User: What is the target, and where does the binder sit?

Model: It is a spore coat protein U domain-containing protein from Ramlibacter sp. The binder, a 65-residue minibinder, lies along an exposed strand and the loops around it. All structures and binding effects here are computed predictions, not experimental measurements.

User: The target sequence is: MTRLKFTRIASVAAAAALACSFASADTGSMAVSANVVGTCKLVSVPPLPFGTLDQVIAPAVDPTAVNVTYRCTKNTAPATFTVGASNTGTFIGLLANITTPGDTIAYTITWTAPTTGGSGLGTGITAVNVPLSGHMLGASYQNVTAGSYAQAVAVVITP

The starting binder is: NPPQQPGIDAALLTPEEKEAFEKIMESEKAQEFSKEFASKGQKLNSKEQLELFRELLKEYEKELQ

The predicted pose of the binder on its target:
């Protein structure tokens, strides 16, 4: 007299698996936020060299234009771009004799105020060029003392 | 480090002042003008530097006549 006893064991295992699958959860909502401020950064500010000046001929000197470059936050355009005292496209500057103080040389820098919006601040983003053109008249330097002439000119960009 | 110097925003000049500046800078007075502006403008703020520059433009333009 032998009866088969194999149907009850499967039912207990299946019920335990279903109880785990329907575990109740308590849920909440977390507010997550961030802020990105529009910004601009200068990428390159190269020198503007007038080179060696010829006092005998004393020509006007227009060096090769140099590119100041910038990046801004995507769709952020520069509100201001300032070279020395000017944010309008023409700065009149003065080189000082740093070898023998005394004499100065006047010159101008001209540019077009940049309006191009940024594409992001990542290092792989192509920076925007701002060409700066220098100009110096022969009369400005023809009668100055020998030496090296220099000026620190600040470049400032604001979003 | 290169020195700081006085400087001018040329857009703040009138057309007549720009013309006077160009005449002075094409003349034998150019270096004298620049040296006087650099010397007297050293410790002035931007507004005072502009006022000084305008005064010098008038003085040097008269000397060219």
């Amino acid at each position: 007299m032998t009866r088969l006893k194999f149907t009850r064991i499967a039912s207990v295992a299946a019920a335990a698996a279903l109880a785990c699958s329907f575990a109740s959860a308590d849920t909440g909502s977390m507010a997550v936020s961030a802020n990105v401020v529009g910004t601009c950064k200068l990428v390159s500010v190269p020198p503007l060299p007038f080179g060696t000046l010829d006092q005998v001929i004393a020509p006007a000197v227009d060096p090769t234009a140099v590119n100041v470059t910038y990046r801004c936050t995507k769709n952020t355009a520069p509100a201001t771009f300032t070279v020395g005292a000017s944010n309008t496209g023409t700065f009149i500057g003065l080189l000082a004799n740093i070898t023998t103080p005394g004499d100065t040389i006047a010159y101008t820098i001209t540019w077009t105020a940049p309006t191009t919006g940024g594409s992001g601040l990542g290092t792989g983003i192509t920076a925007v060029n701002v060409p700066l053109s220098g100009h110096m008249l022969g009369a400005s330097y023809q009668n100055v003392t020998a030496g090296s002439y220099a000026q620190a000119v600040a470049v400032v960009i604001t979003p | 480090n290169p020195p700081q110097q006085p400087g001018i925003d040329a857009a703040l000049l009138t057309p007549e002042e720009k013309e006077a500046f160009e005449k002075i800078m094409e003349s034998e007075k150019a270096q004298e003008f620049s040296k006087e502006f650099a010397s007297k403008g050293q410790k002035l703020n931007s507004k005072e530097q502009l006022e000084l520059f305008r005064e010098l433009l008038k003085e040097y333009e008269k000397e060219l006549q």

The first trial is Glu26Lys + Lys35Ile. Binder Glu26 grazes target Leu137 and Ala139, while Lys35 forms a salt bridge with target Asp103 and a hydrogen bond from its backbone to Thr104. Is predicted binding stronger or weaker?

Model: Weaker. Lys26 stays peripheral, and Ile35 merely rests against Asp103. Putting a hydrocarbon beside that acid may cost something, but the mutations are not separated.

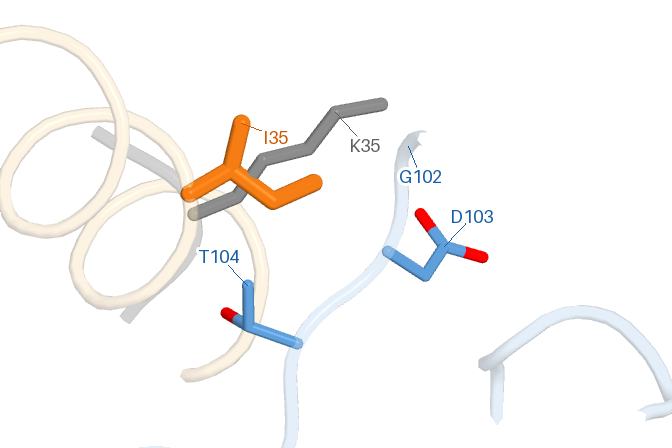
Lys35Ile beside target Gly102, Asp103 and Thr104, with the old side chain gray, the new one orange and target residues blue. Only one of the repeated predictions is pictured each time, with dashes for its possible hydrogen bonds; the description keeps to bonds found in a majority of the models.

User: Gln5, in the binder's opening loop, lies against target Leu94 and Gln151. What is the predicted net effect of Gln5Pro?

Model: A large loss, with no reliable binding pose. Proline restricts the backbone and removes its amide hydrogen, which may keep the loop from following the target.

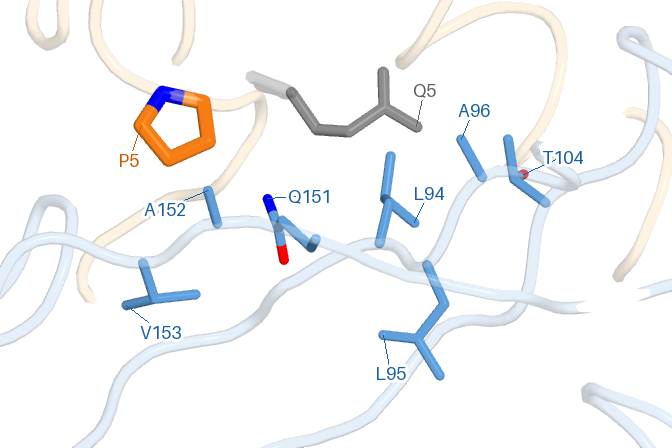
Gln5Pro with target Leu94, Ala96 and Gln151.

User: In the binder's second helix, Phe37 contacts target Leu94 and Ala38 contacts Thr104. Does Phe37Leu + Ala38Leu improve predicted affinity?

Model: No, it is far poorer, and the binder cannot be placed with confidence. Losing the ring, crowding position 38, or both could be responsible.

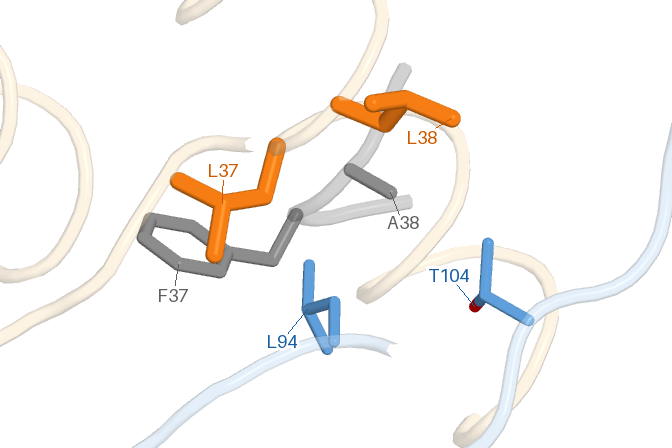
Phe37Leu + Ala38Leu with target Leu94 and Thr104.

User: Phe21, in the first helix, touches target Ile92, and Lys35 still pairs with target Asp103. Would you expect Phe21Tyr + Lys35Gln to bind more strongly or more weakly?

Model: More strongly, and this becomes the parent sequence. Tyr21 keeps the Ile92 contact. Gln35 gives up the salt bridge, but its amide hydrogen-bonds to the backbone of target Gly102 and Thr104. This trial alone cannot divide the credit.

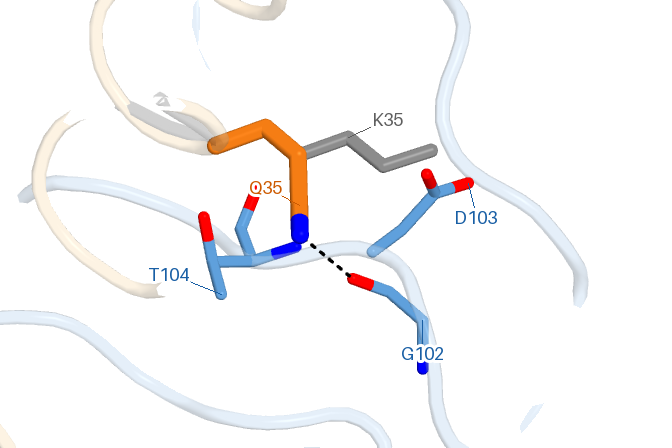
Lys35Gln with target Gly102, Asp103 and Thr104.

User: Tyr21 now rests on target Ile92. What is the computed net effect of reverting it with Tyr21Phe?

Model: A loss, so tyrosine stays. Phenylalanine still touches Ile92. The hydroxyl appears to help, although the contacts do not show how.

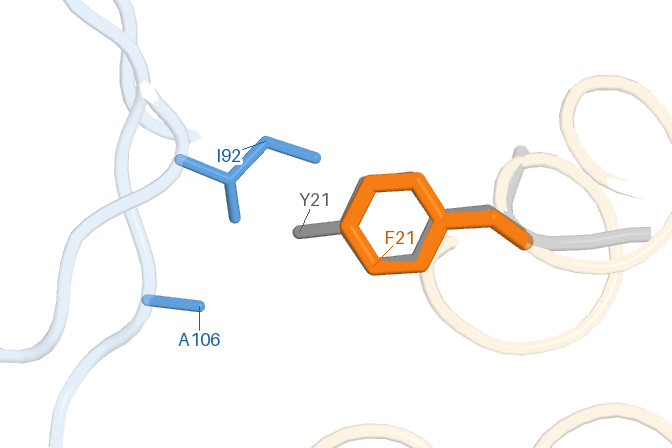
Tyr21Phe with target Ile92 and Ala106.

User: Binder Ile8 meets target Ile92 through both its side chain and a backbone hydrogen bond. Does Ile8Val give better predicted affinity?

Model: No, poorer. The backbone bond survives, but the side-chain packing disappears, as does binder Pro6's contact with target Leu94. Valine is probably too short to brace the loop against the strand.

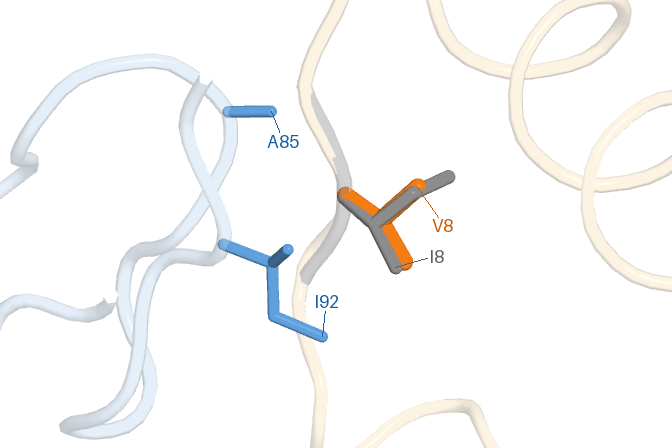
Ile8Val with target Ala85 and Ile92.

User: Binder Pro3 touches target Ile98 and Ala150 and pairs with the backbone of Ala152. Is Pro3Met modelled as stronger or weaker?

Model: Weaker. Met3 keeps the backbone bond and covers Ala150 through Ala152, but binder Pro2 leaves those residues for Ile98. Proline's rigidity may help organize this end of the chain.

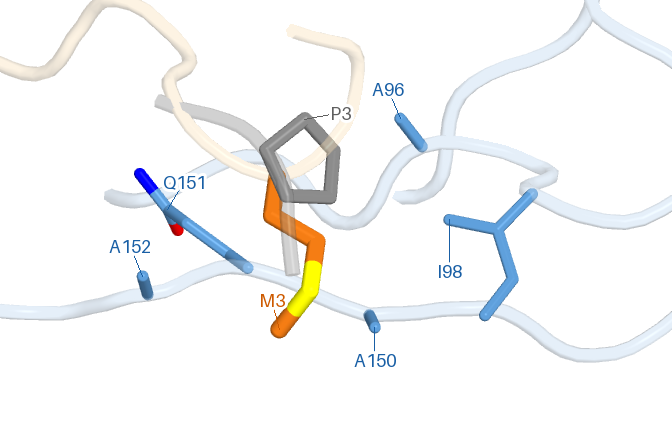
Pro3Met with target Ile98, Ala150, Gln151 and Ala152.

User: The backbone of binder Ser34 hydrogen-bonds to target Thr104. What net effect is predicted for Ser34Met?

Model: Essentially none, so the parent sequence stands. Met34 reaches target Leu94, Thr104 and Ala106, while binder Ala30 loses target Ala139 and binder Gln31 loses Val144 and its bond to Asp103. The gains and losses may cancel.

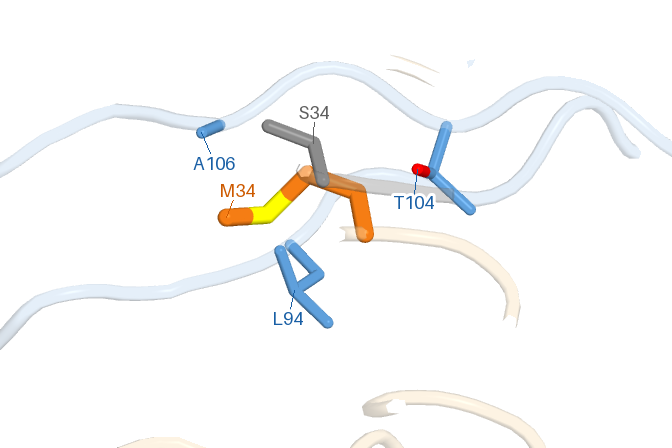
Ser34Met with target Leu94, Thr104 and Ala106.

User: Binder Gly7 only brushes target Ala85, Phe91 and Ile92. Does Gly7Glu raise predicted affinity?

Model: Yes, and it joins the parent sequence. Glu7 lies against target Gly84 and Phe91 and hydrogen-bonds to Gln151 and the Ala85 backbone. Its stem seems to fill unused space while its carboxylate links two target loops.

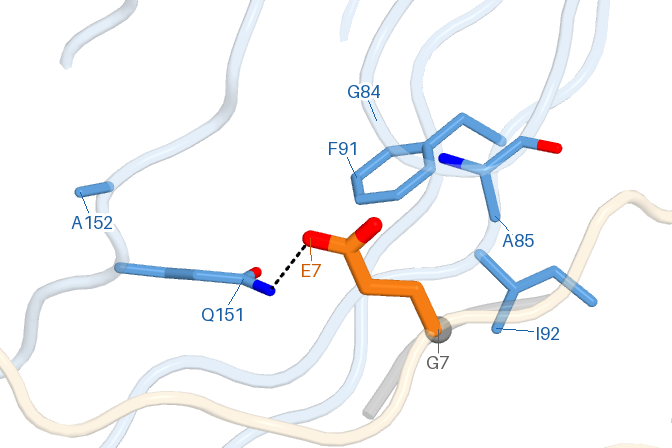
Gly7Glu with target Gly84, Ala85, Phe91 and Gln151.

User: Binder Met25 skims target Ala106, Leu137, Ala139 and Ser140. Gln31 hydrogen-bonds to target Asp103 and touches Val144. Is Met25Trp + Gln31Leu predicted to be stronger or weaker?

Model: Much weaker. Trp25 spreads over target Ala106, Tyr107, Thr108, His135 and Leu137 and bonds to Ser140. Leu31 touches Asn143 and Val144 but cannot bond to Asp103. That missing bond or the tryptophan's bulk could outweigh the added contact.

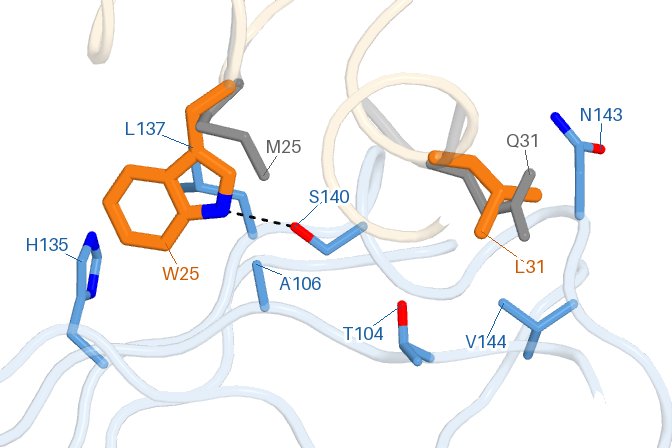
Met25Trp + Gln31Leu with target Ala106, His135, Leu137, Ser140, Asn143 and Val144.

User: Binder Ala38 sits against target Thr104. What is the computed net effect of Ala38Glu?

Model: A loss. Glu38 touches Leu94 as well as Thr104, but its charge finds no partner. A small residue probably fits better here, which would also agree with the earlier leucine pair.

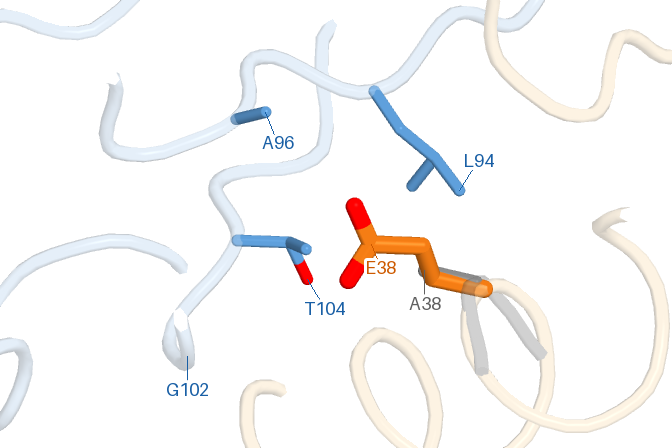
Ala38Glu with target Leu94 and Thr104.

User: Ala11, in the binder's opening loop, contacts target Thr88. Does Ala11Gly improve predicted affinity?

Model: Yes, greatly, and it enters the parent sequence. Gly11 hardly meets Thr88 or Thr90, but Phe53 in the binder's third helix now reaches target Ile92. Removing the methyl group, or freeing the backbone, may let the binder settle closer.

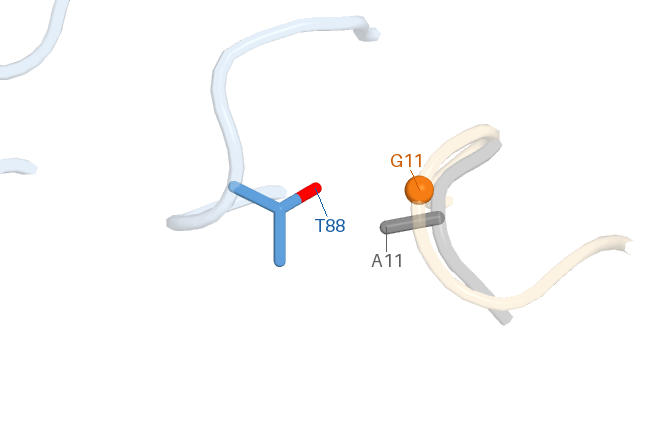
Ala11Gly with target Thr88.

User: With Gly11 just grazing target Thr88 and Thr90, would you expect Gly11Asp to be stronger or weaker?

Model: Weaker. Asp11 touches and hydrogen-bonds to Thr88, but binder Asp9 loses its packing there. Since alanine also trails glycine, this position seems best without a side chain.

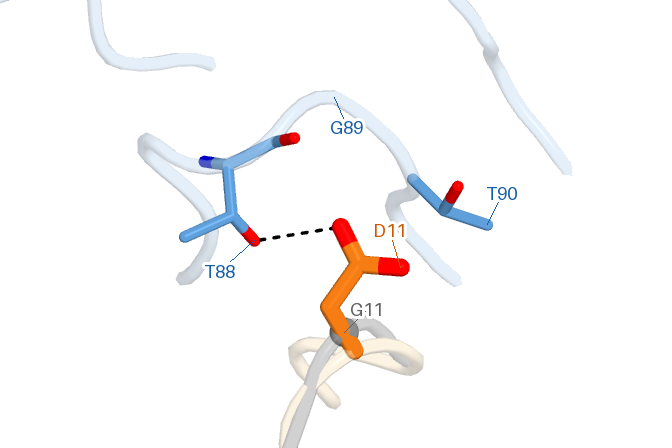
Gly11Asp with target Thr88, Gly89 and Thr90.

User: Binder Pro2 rests on target Ala150 and Gln151, and Glu7 links target Ala85 and Gln151. What net effect is predicted for Pro2Thr + Glu7Arg?

Model: A large loss. Thr2 makes only glancing contact with target Ile98. Arg7 still lies on Gly84 and Phe91 and bonds to the Gly84 backbone, but the Ala85 and Gln151 bonds vanish. Either mutation could be costly.

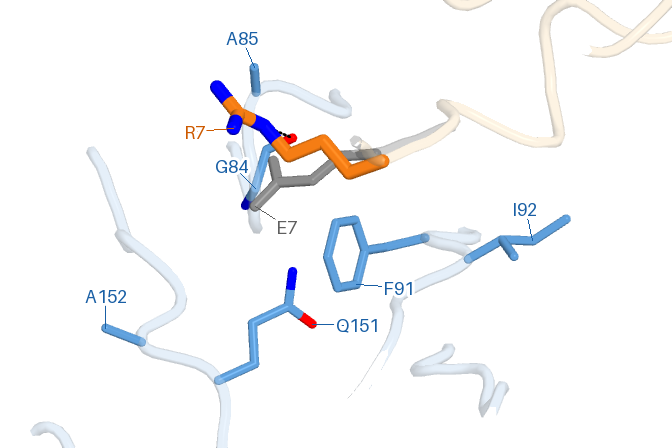
Glu7Arg with target Gly84, Ala85, Phe91 and Gln151.

User: Binder Tyr21 still touches target Ile92. Does Tyr21Trp give better modelled affinity?

Model: No, about equal, so tyrosine is kept. Trp21 holds Ile92 and adds target Thr108. Both rings carry a polar group that phenylalanine lacks, which might matter, though neither shows a hydrogen bond to the target.

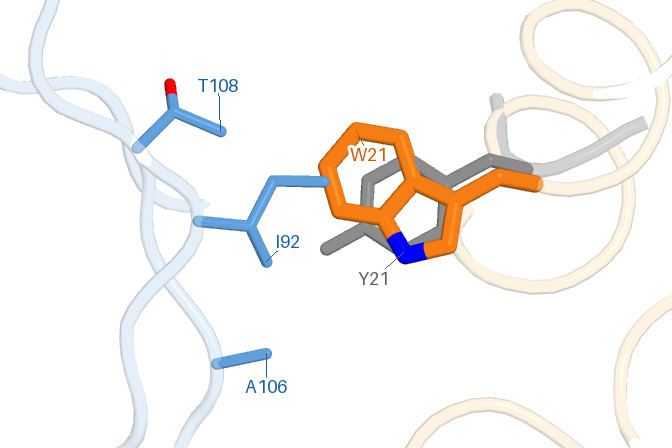
Tyr21Trp with target Ile92, Ala106 and Thr108.

User: Binder Asp9 nestles against target Ser86 and Thr88, hydrogen-bonding to both. Is Asp9Tyr predicted to be stronger or weaker?

Model: Far weaker, and no dependable pose emerges. A compact carboxylate suits those hydroxyl-bearing residues, and a bulky ring probably cannot take its place.

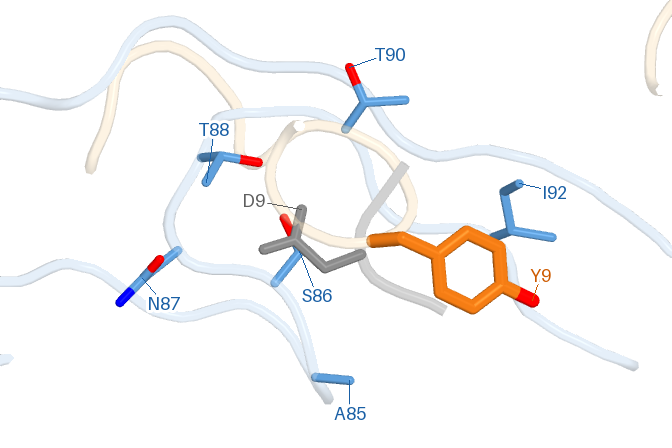
Asp9Tyr, overlaid on the earlier design's pose, with target Ser86, Asn87 and Thr88.

User: Binder Glu7 lies on target Gly84 and Phe91 and bonds to Ala85 and Gln151. What is the computed net effect of Glu7Ser?

Model: A large loss. Ser7 retains only Phe91, and binder Phe53 comes off target Ile92. Serine is apparently too short to bridge the loops, which supports a role for glutamate's reach and carboxylate.

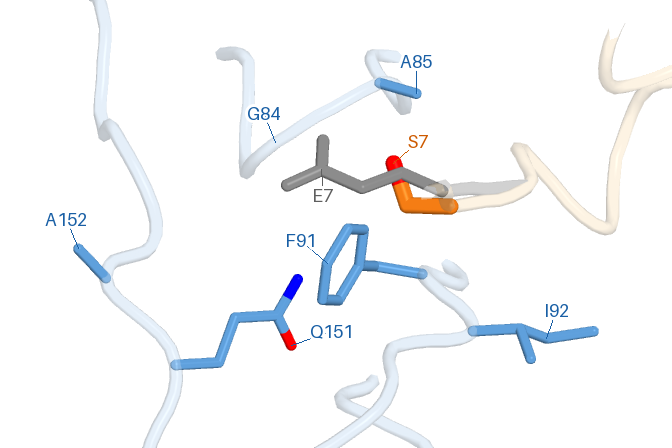
Glu7Ser with target Gly84, Ala85, Phe91 and Gln151.

User: Which design is best overall?

Model: The one carrying Gly7Glu + Ala11Gly + Phe21Tyr + Lys35Gln. It is predicted to bind far better than the start, with a confidently modelled interface.

Its sequence is: NPPQQPEIDAGLLTPEEKEAYEKIMESEKAQEFSQEFASKGQKLNSKEQLELFRELLKEYEKELQ

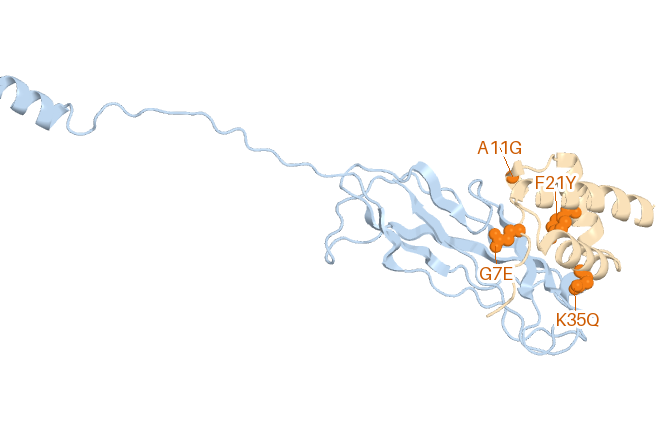
The final complex, with the target pale blue, the binder pale orange and side chains that differ from the start as orange spheres.

User: What does this target want from a binder?

Model: The predictions favor a loop that pairs with the target's strand, binder Ile8 and Ala10 bonding to the backbone of target Ile92 and Thr90. Around it, they favor Glu7 linking target Ala85 and Gln151, Asp9 engaging Ser86 and Thr88, proline at position 3 and glycine at 11.

Target Ile92 and Leu94 form the hydrophobic center. Ile92 is covered by binder Ile8, Ala10, Phe53 and a tyrosine or tryptophan at 21, and Leu94 by Gln5, Pro6 and Phe37. Facing target Gly102 through Thr104, the best model has a small Ala38 and polar Gln31 and Gln35, though those glutamines are never changed alone.

The predictions argue against proline at 5, shorter side chains at 7 or 8, a bulky ring at 9, a side chain at 11 and glutamate at 38. Extra contact alone does not reliably improve predicted binding, especially when existing contacts are lost along the way.